Biochemist: The target is an acyl-CoA hydrolase from Bacillota, and the binder is a nanobody, numbered sequentially along its chain.

Target sequence: MKNYETSKLIKSQDLNHHDTLFAGRLAEWIAEASFMGASDLYGKYGETDHLVAVEMHSMKYLGPSFNGDIIRFVSTGIQAGKTSLTVYTKALRNDTDVKIAECFVTFVCIDFDKQKIPHNIVIGEPETEEEKEIVEKFKKIRGK

Starting nanobody: EVQLVESGGGLVQAGGSLRLSCVASGIDIDEHWIAWYRQPPGNERDWVATIRRGMTMYADSVKGRFTVSRDNAKNTLYLQMNSLEPEDTATYYCWDSKTRIWGQGTLVTVSS

The predicted pose of the binder on its target:
Amino acid sequence: MKNYETSKLIKSQDLNHHDTLFAGRLAEWIAEASFMGASDLYGKYGETDHLVAVEMHSMKYLGPSFNGDIIRFVSTGIQAGKTSLTVYTKALRNDTDVKIAECFVTFVCIDFDKQKIPHNIVIGEPETEEEKEIVEKFKKIRGK
Amino acid sequence: EVQLVESGGGLVQAGGSLRLSCVASGIDIDEHWIAWYRQPPGNERDWVATIRRGMTMYADSVKGRFTVSRDNAKNTLYLQMNSLEPEDTATYYCWDSKTRIWGQGTLVTVSS
Repeated sequence: MKNYETSKLIKSQDLNHHDTLFAGRLAEWIAEASFMGASDLYGKYGETDHLVAVEMHSMKYLGPSFNGDIIRFVSTGIQAGKTSLTVYTKALRNDTDVKIAECFVTFVCIDFDKQKIPHNIVIGEPETEEEKEIVEKFKKIRGK
Repeated sequence: EVQLVESGGGLVQAGGSLRLSCVASGIDIDEHWIAWYRQPPGNERDWVATIRRGMTMYADSVKGRFTVSRDNAKNTLYLQMNSLEPEDTATYYCWDSKTRIWGQGTLVTVSS
């Protein structure tokens, strides 16, 4: 399964009143990172106007982060429907690889008239234990 | 110049208690977010607890069992660990948010 990575620096404007990363800002960054991962999988048809986020599943906040931290986002396509694509994104503190958040984000491919269209994205089989666990976790989320 | 030194690790039976210490030098621990992390054998490092002044935060897995505190006169951070479980077995690290310095860690082993 293919990964896409990006990073953000936490600045003073990104902090809540306790001087830790604002949860809303982290959710914003996860949505952005997930979109970039989906766009990368979409390839030459992945113009930004053709993908719309429709759901963020099971957003989990697993620990704080602080001013001056660099957060690395790792996004992985885990499921492709006829018109949909689901990306798993984890947020890691770059200096330690401590996971501070994770989320599944589903996108839908659309045309210029905002109608759903099929895509040709193929998601490979999970190979590593981590990949298998991610796929199984999403299956459980959907079965709820 | 900046150092964080953990101590108080050891072997304990499930249900038991331990108190870890992190002695800081070269920084004033009252001014920064100071945290405990742990790394179970063969696994990734996880966040445990964080403190600044009167504010504390805990990972869900330890909430109600662990208490982080500090003694500003000794410039020392503490982690009181109660109702220990085998899953709490890990090397415990102290970390400072401003300097990003880690201690060398102290091993906690919880036997069943």

How does it sit?

Structural biologist: All structures and outcomes here are model predictions, not assay measurements. The nanobody covers a patch made mostly of loops. In CDR1, W33 lies against the target's H18, T20 and F66 and hydrogen-bonds to the H18 backbone. In CDR2, R52 forms a salt bridge with the target's D19, while T50, M55 and M57 meet its F66, H18 and P64, respectively. In CDR3, W95 and S97 also touch F66, and R100 pairs with the target's D69. Framework residues Y37, R45, W47 and W102 extend the interface.

Biochemist: What happens with I34V and R52G?

Structural biologist: Predicted binding is stronger, and this variant becomes the baseline. Position 34 has no lasting target contact either way. Glycine gives up R52's salt bridge, but neighbouring R53 takes over the pairing with the target's D19. W33 loses the target's H18 and S97 its F66, so the contacts don't explain the gain.

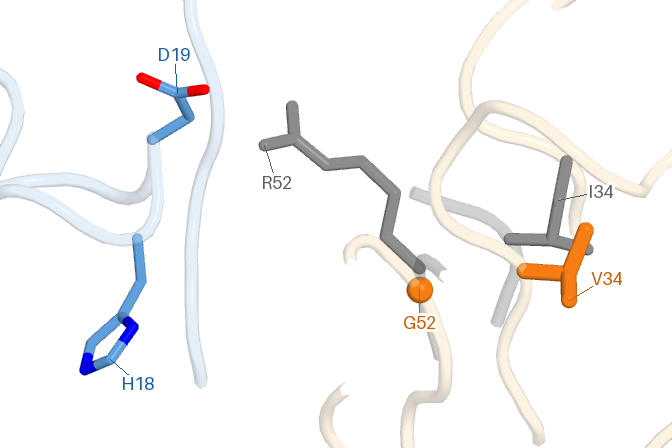
R52G and I34V near the target's H18 and D19, with old side chains gray, new ones orange and target residues blue. In every panel, a dashed line is a polar contact in that particular model; a bond that most other predictions lack is treated as absent in the text.

Biochemist: And T50V, M55E and R100I?

Structural biologist: That variant is far inferior by the score, and the model cannot place it reliably. T50 only grazes the target and M55 leans on its H18, whereas R100 supplies a salt bridge to its D69 and a hydrogen bond to its N67 backbone. Isoleucine's side chain can make neither, which may be the main cost.

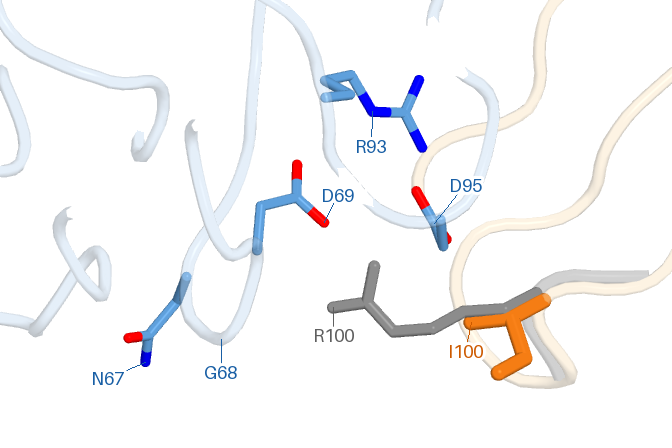
R100I laid onto the earlier design's pose, near the target's N67, D69 and R93.

Biochemist: What about G52R, G54S and M55D, all in CDR2?

Structural biologist: Predicted binding is about the same, so the baseline stays. R52 reclaims the target's D19 from R53, trading one salt bridge for another. Position 54 stays clear of the target, and the shorter D55 only brushes its H18.

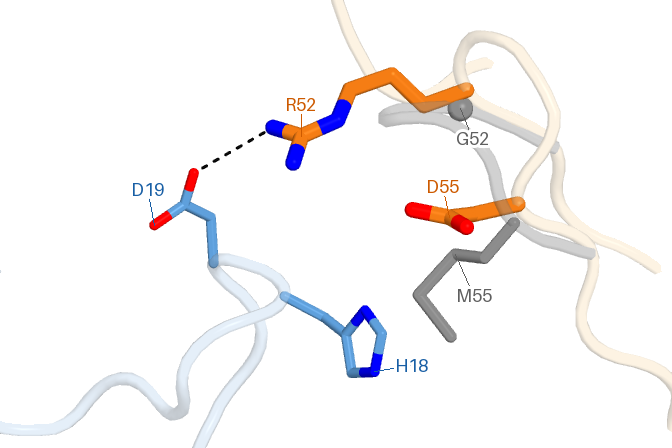
G52R and M55D beside the target's H18 and D19.

Biochemist: How do W33T and M57I fare?

Structural biologist: The modelled interface deteriorates. Tryptophan spans the target's T20 and F66, while the small threonine reaches only F66. I57 keeps methionine's contact with the target's P64. S97 regains F66, but R53 loses its salt bridge. That loss and the smaller surface at 33 could both contribute.

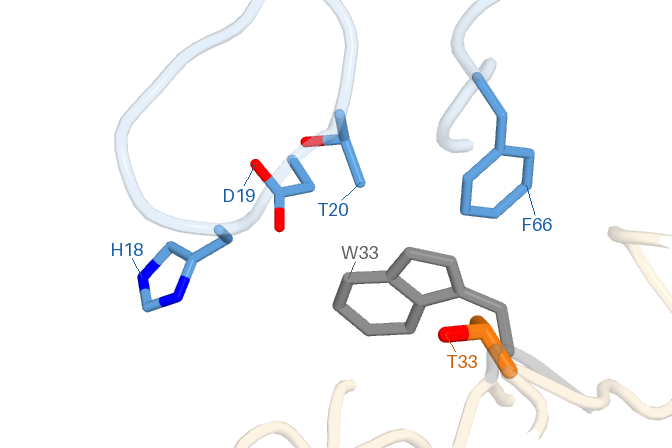
W33T with the target's H18, D19, T20 and F66.

Biochemist: What do R53Y and W95Y do?

Structural biologist: They make the nanobody much less likely to bind, by the model, and its position becomes uncertain. Tyrosine at 53 cannot supply the charge that pairs with the target's D19. At 95, a smaller ring replaces the tryptophan resting on the target's F66 and R93. The two effects can't be separated.

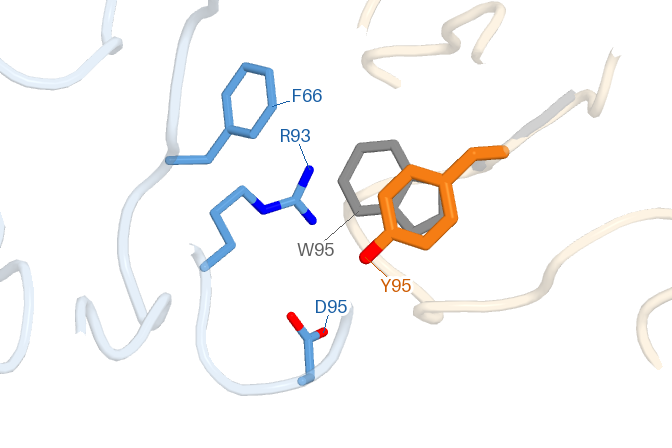
W95Y laid onto the earlier design's pose, near the target's F66 and R93.

Biochemist: And D28T, R53G and G54S?

Structural biologist: This is expected to be a far weaker binder, with no dependable placement. Neither D28 nor G54 has a regular partner in the baseline, so suspicion falls on R53G. With glycine already at 52, neither position offers a positive charge to the target's D19.

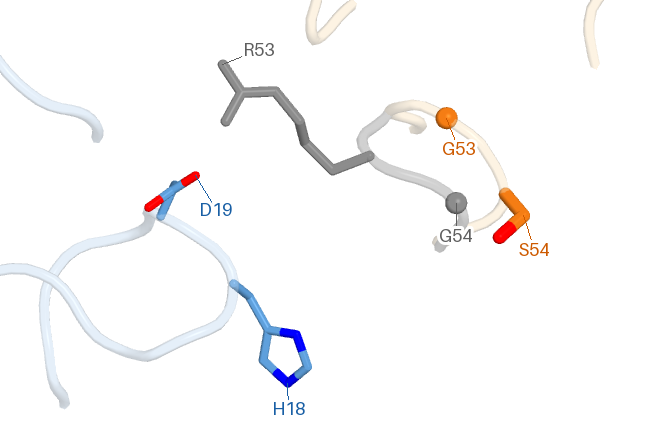
R53G and G54S laid onto the earlier design's pose, near the target's H18 and D19.

Biochemist: What comes of W33D with R53F?

Structural biologist: Predicted binding is much weaker, and the model settles on no clear arrangement. Aspartate replaces the broad ring covering the target's T20 and F66, and phenylalanine removes the charge facing its D19. Adding an acid while removing a base plausibly suits that acidic loop poorly.

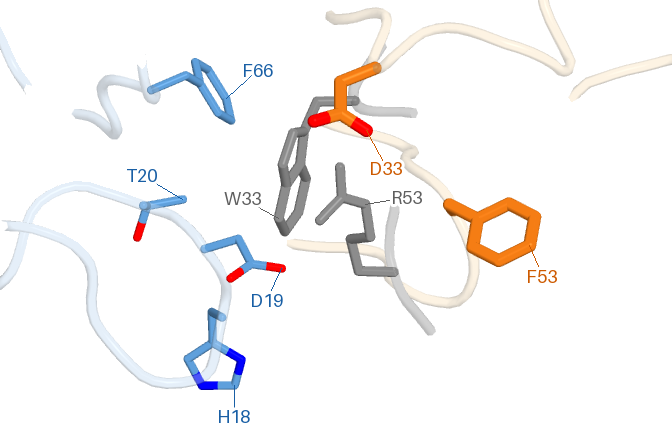
W33D and R53F with the target's H18, D19, T20 and F66.

Biochemist: How about T50V, R53I and R100E?

Structural biologist: By the score it is far inferior, and its docking is unresolved. T50 has little contact to lose, but the two arginines pair with the target's D19 and D69. Isoleucine is uncharged, and glutamate would probably repel D69.

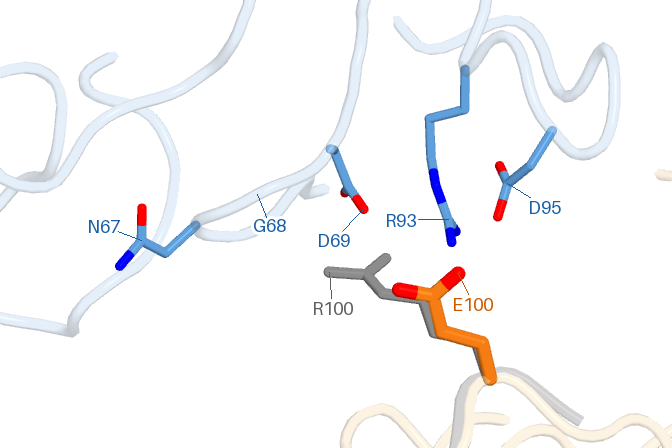
R100E laid onto the earlier design's pose, near the target's N67, D69 and R93.

Biochemist: And W33M with R100L?

Structural biologist: Again the model finds binding far less likely and offers no trustworthy complex. Methionine lacks the flat face that tryptophan presents to the target's T20 and F66, and leucine lacks arginine's polar groups for its N67 and D69. Hydrophobic character alone seems insufficient at one or both sites.

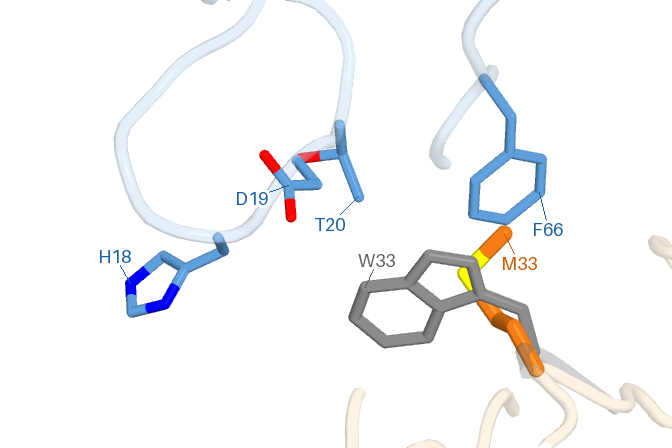
W33M laid onto the earlier design's pose, near the target's H18, T20 and F66.

Biochemist: What about M55A, M57W and R100N?

Structural biologist: The modelled interface deteriorates sharply, leaving the orientation in doubt. Alanine shortens the side chain touching the target's H18, and tryptophan adds bulk by its P64. Asparagine can hydrogen-bond, but it is short and neutral, so it cannot reproduce the salt bridge to the target's D69.

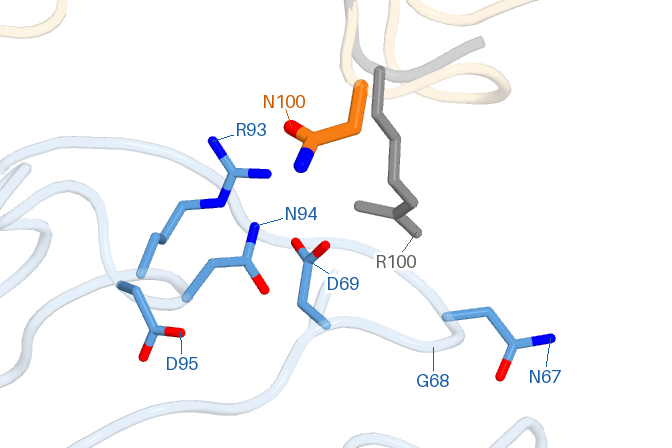
R100N with the target's N67, G68, D69 and R93.

Biochemist: How do T50S, G52R and W95E fare?

Structural biologist: This variant is superior by the score and becomes the baseline. E95 exchanges tryptophan's contacts with the target's F66 and R93 for a salt bridge to R93. R52 takes the target's D19 back from R53, and S50 just skims its P64. W33 recovers its hydrogen bond to the target's H18, and S97 its contact with F66. The new charge pair is a plausible cause, though no replacement is isolated.

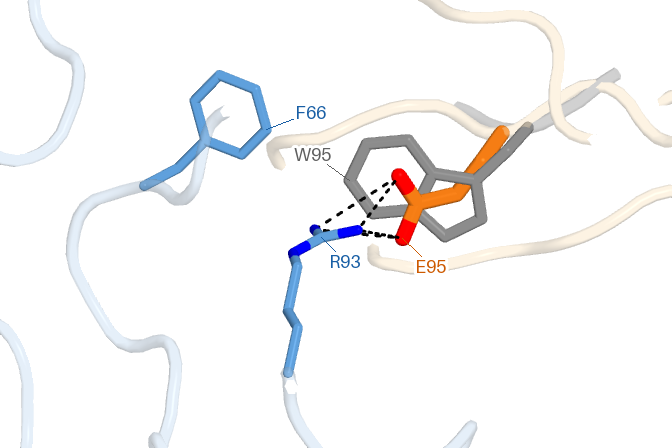
W95E beside the target's F66 and R93.

Biochemist: From there, what do S50K, M57L and S97H do?

Structural biologist: Predicted binding is far weaker, with no convincing fit. The small serines sit by the target's P64 and F66, so lysine and histidine may crowd that loop. Leucine also changes the shape that M57 presents to P64.

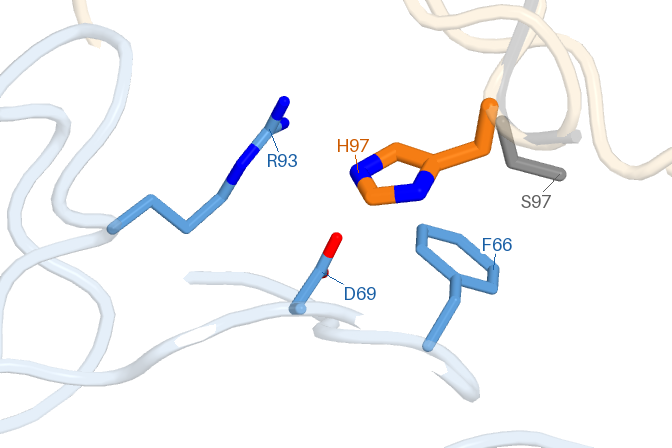
S97H with the target's F66, D69 and R93.

Biochemist: And R52G with R100F?

Structural biologist: It is expected to be a much weaker binder. R53 again steps in at the target's D19. F100 still touches the target's D69, but loses the salt bridge, the N67 hydrogen bond and the G68 contact, while W102 leaves the target's T96. Since R52G is also part of an earlier improvement, R100F is the likelier cause.

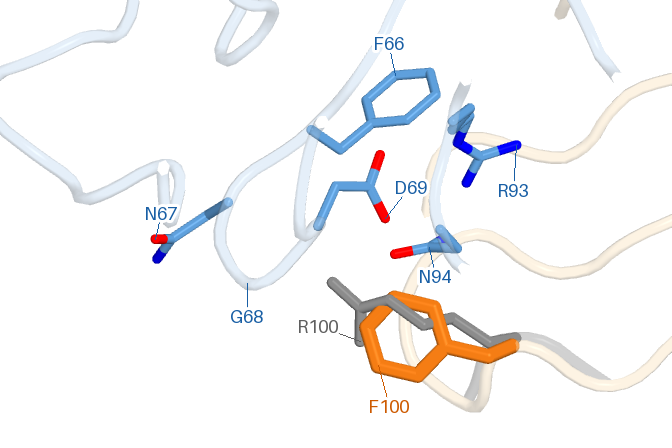
R100F with the target's N67, G68, D69 and R93.

Biochemist: What about G54S and M55D by themselves?

Structural biologist: The modelled interface improves, and both are carried into the baseline. S54 makes no persistent contact, and D55 touches the target's H18 more lightly than methionine does, but R52 gains a hydrogen bond to the H18 backbone. The pair may help position CDR2. Earlier, alongside G52R, it brings no net gain, so context seems to matter.

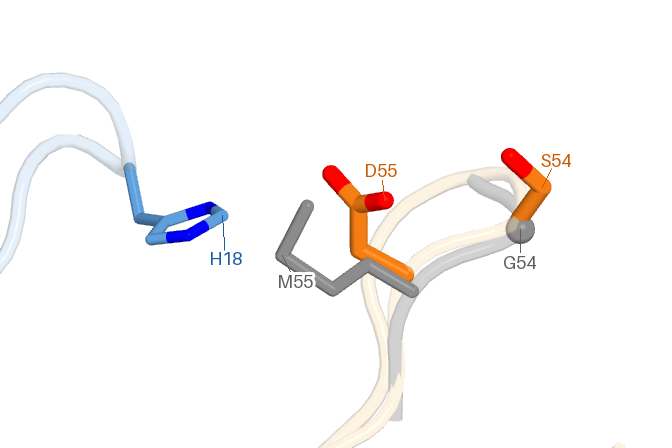
M55D and G54S near the target's H18.

Biochemist: How about E95Q and R100H?

Structural biologist: Binding becomes much less likely, by the model. Q95 still hydrogen-bonds to the target's R93, and H100 to its D69, but both salt bridges go, along with the bond to its N67 backbone. Neutral hydrogen bonds appear to be poor substitutes for charge pairs here.

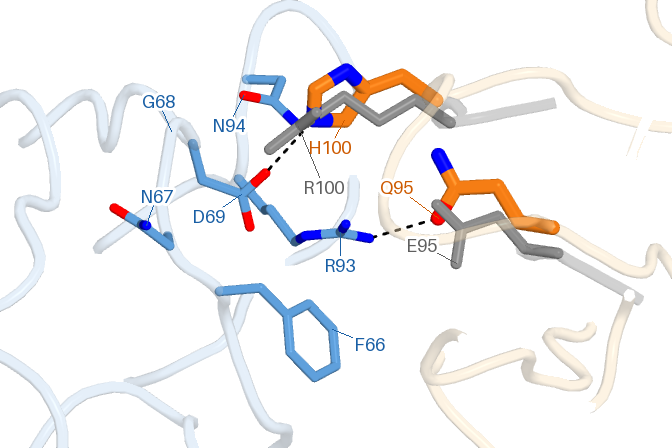
R100H and E95Q with the target's N67, D69 and R93.

Biochemist: And V34I, R52K and E95W?

Structural biologist: The result is far inferior by the score. I34 stays off the target. K52 keeps the salt bridge to the target's D19 but loses the bond to its H18 backbone, and W95 rests on its F66 and R93 without a charge pair. New contacts from W33 and D55 to the target's H18, and from M57 to its T20, apparently don't compensate.

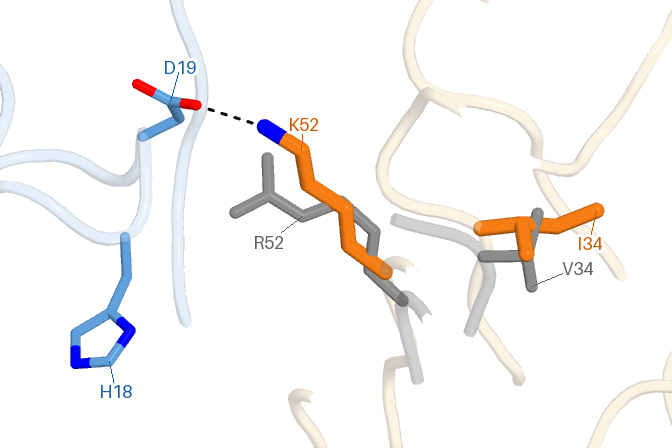
R52K and V34I near the target's H18 and D19.

Biochemist: What happens with D55G and R100L?

Structural biologist: Predicted binding is much weaker. G55 loses a faint contact with the target's H18. L100 merely grazes the target's D69, R93 and N94, without arginine's salt bridge or hydrogen bond, which is probably the greater loss. The nanobody's E44 gains a salt bridge to the target's K99, but that does not rescue it.

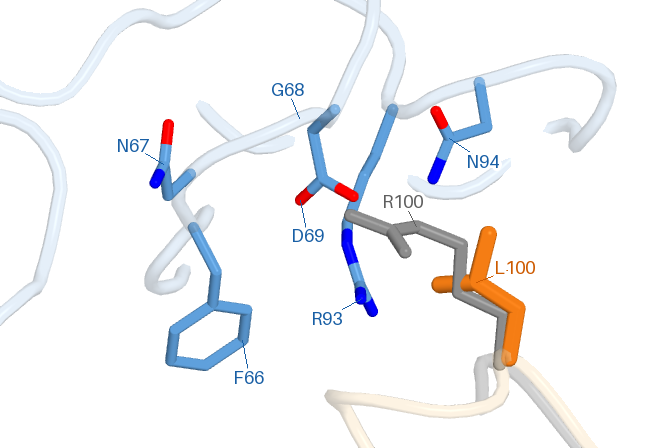
R100L with the target's N67, D69, R93 and N94.

Biochemist: Which design comes out best overall?

Structural biologist: The one carrying I34V, T50S, G54S, M55D and W95E, with R52 restored. It is far superior to the start by the score, though its predicted interface is only moderately confident.

Final nanobody: EVQLVESGGGLVQAGGSLRLSCVASGIDIDEHWVAWYRQPPGNERDWVASIRRSDTMYADSVKGRFTVSRDNAKNTLYLQMNSLEPEDTATYYCEDSKTRIWGQGTLVTVSS

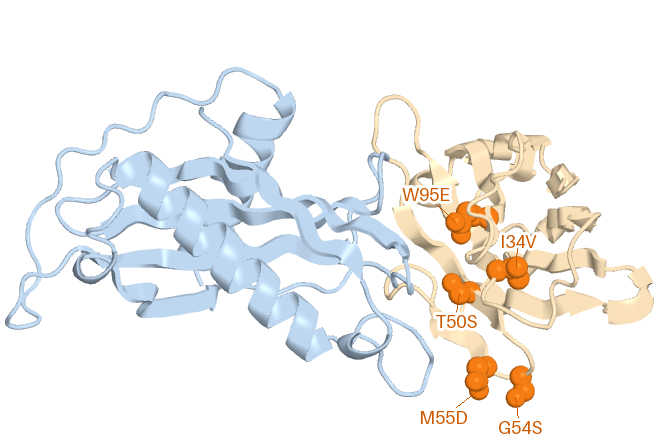
The final complex, with the target pale blue, the binder pale orange and side chains that differ from the start as orange spheres.

Biochemist: So what does this target want from a binder?

Structural biologist: The predictions favor complementary charges around a nonpolar patch. The target's D19 calls for a CDR2 arginine, at 52 in the best design, where it also reaches the H18 backbone. The target's R93 suits glutamate at 95. Its D69 and N67 backbone suit arginine at 100, despite the like charge of R93 nearby. Every variant lacking R100 fares far worse, although each carries other replacements too.

For shape, the predictions favor tryptophan at 33 over the target's T20 and F66, small residues at 50 and 97, and S54 with D55 in this setting. The best design also keeps W47 and M57 against the target's P64, Y37 and R45 against its V98, and Y37's hydrogen bond to its R93. The predictions argue against leaving the target's D19 unpaired, neutralizing or reversing the binder's paired charges, shrinking W33, or adding bulk beside the target's P64 and F66.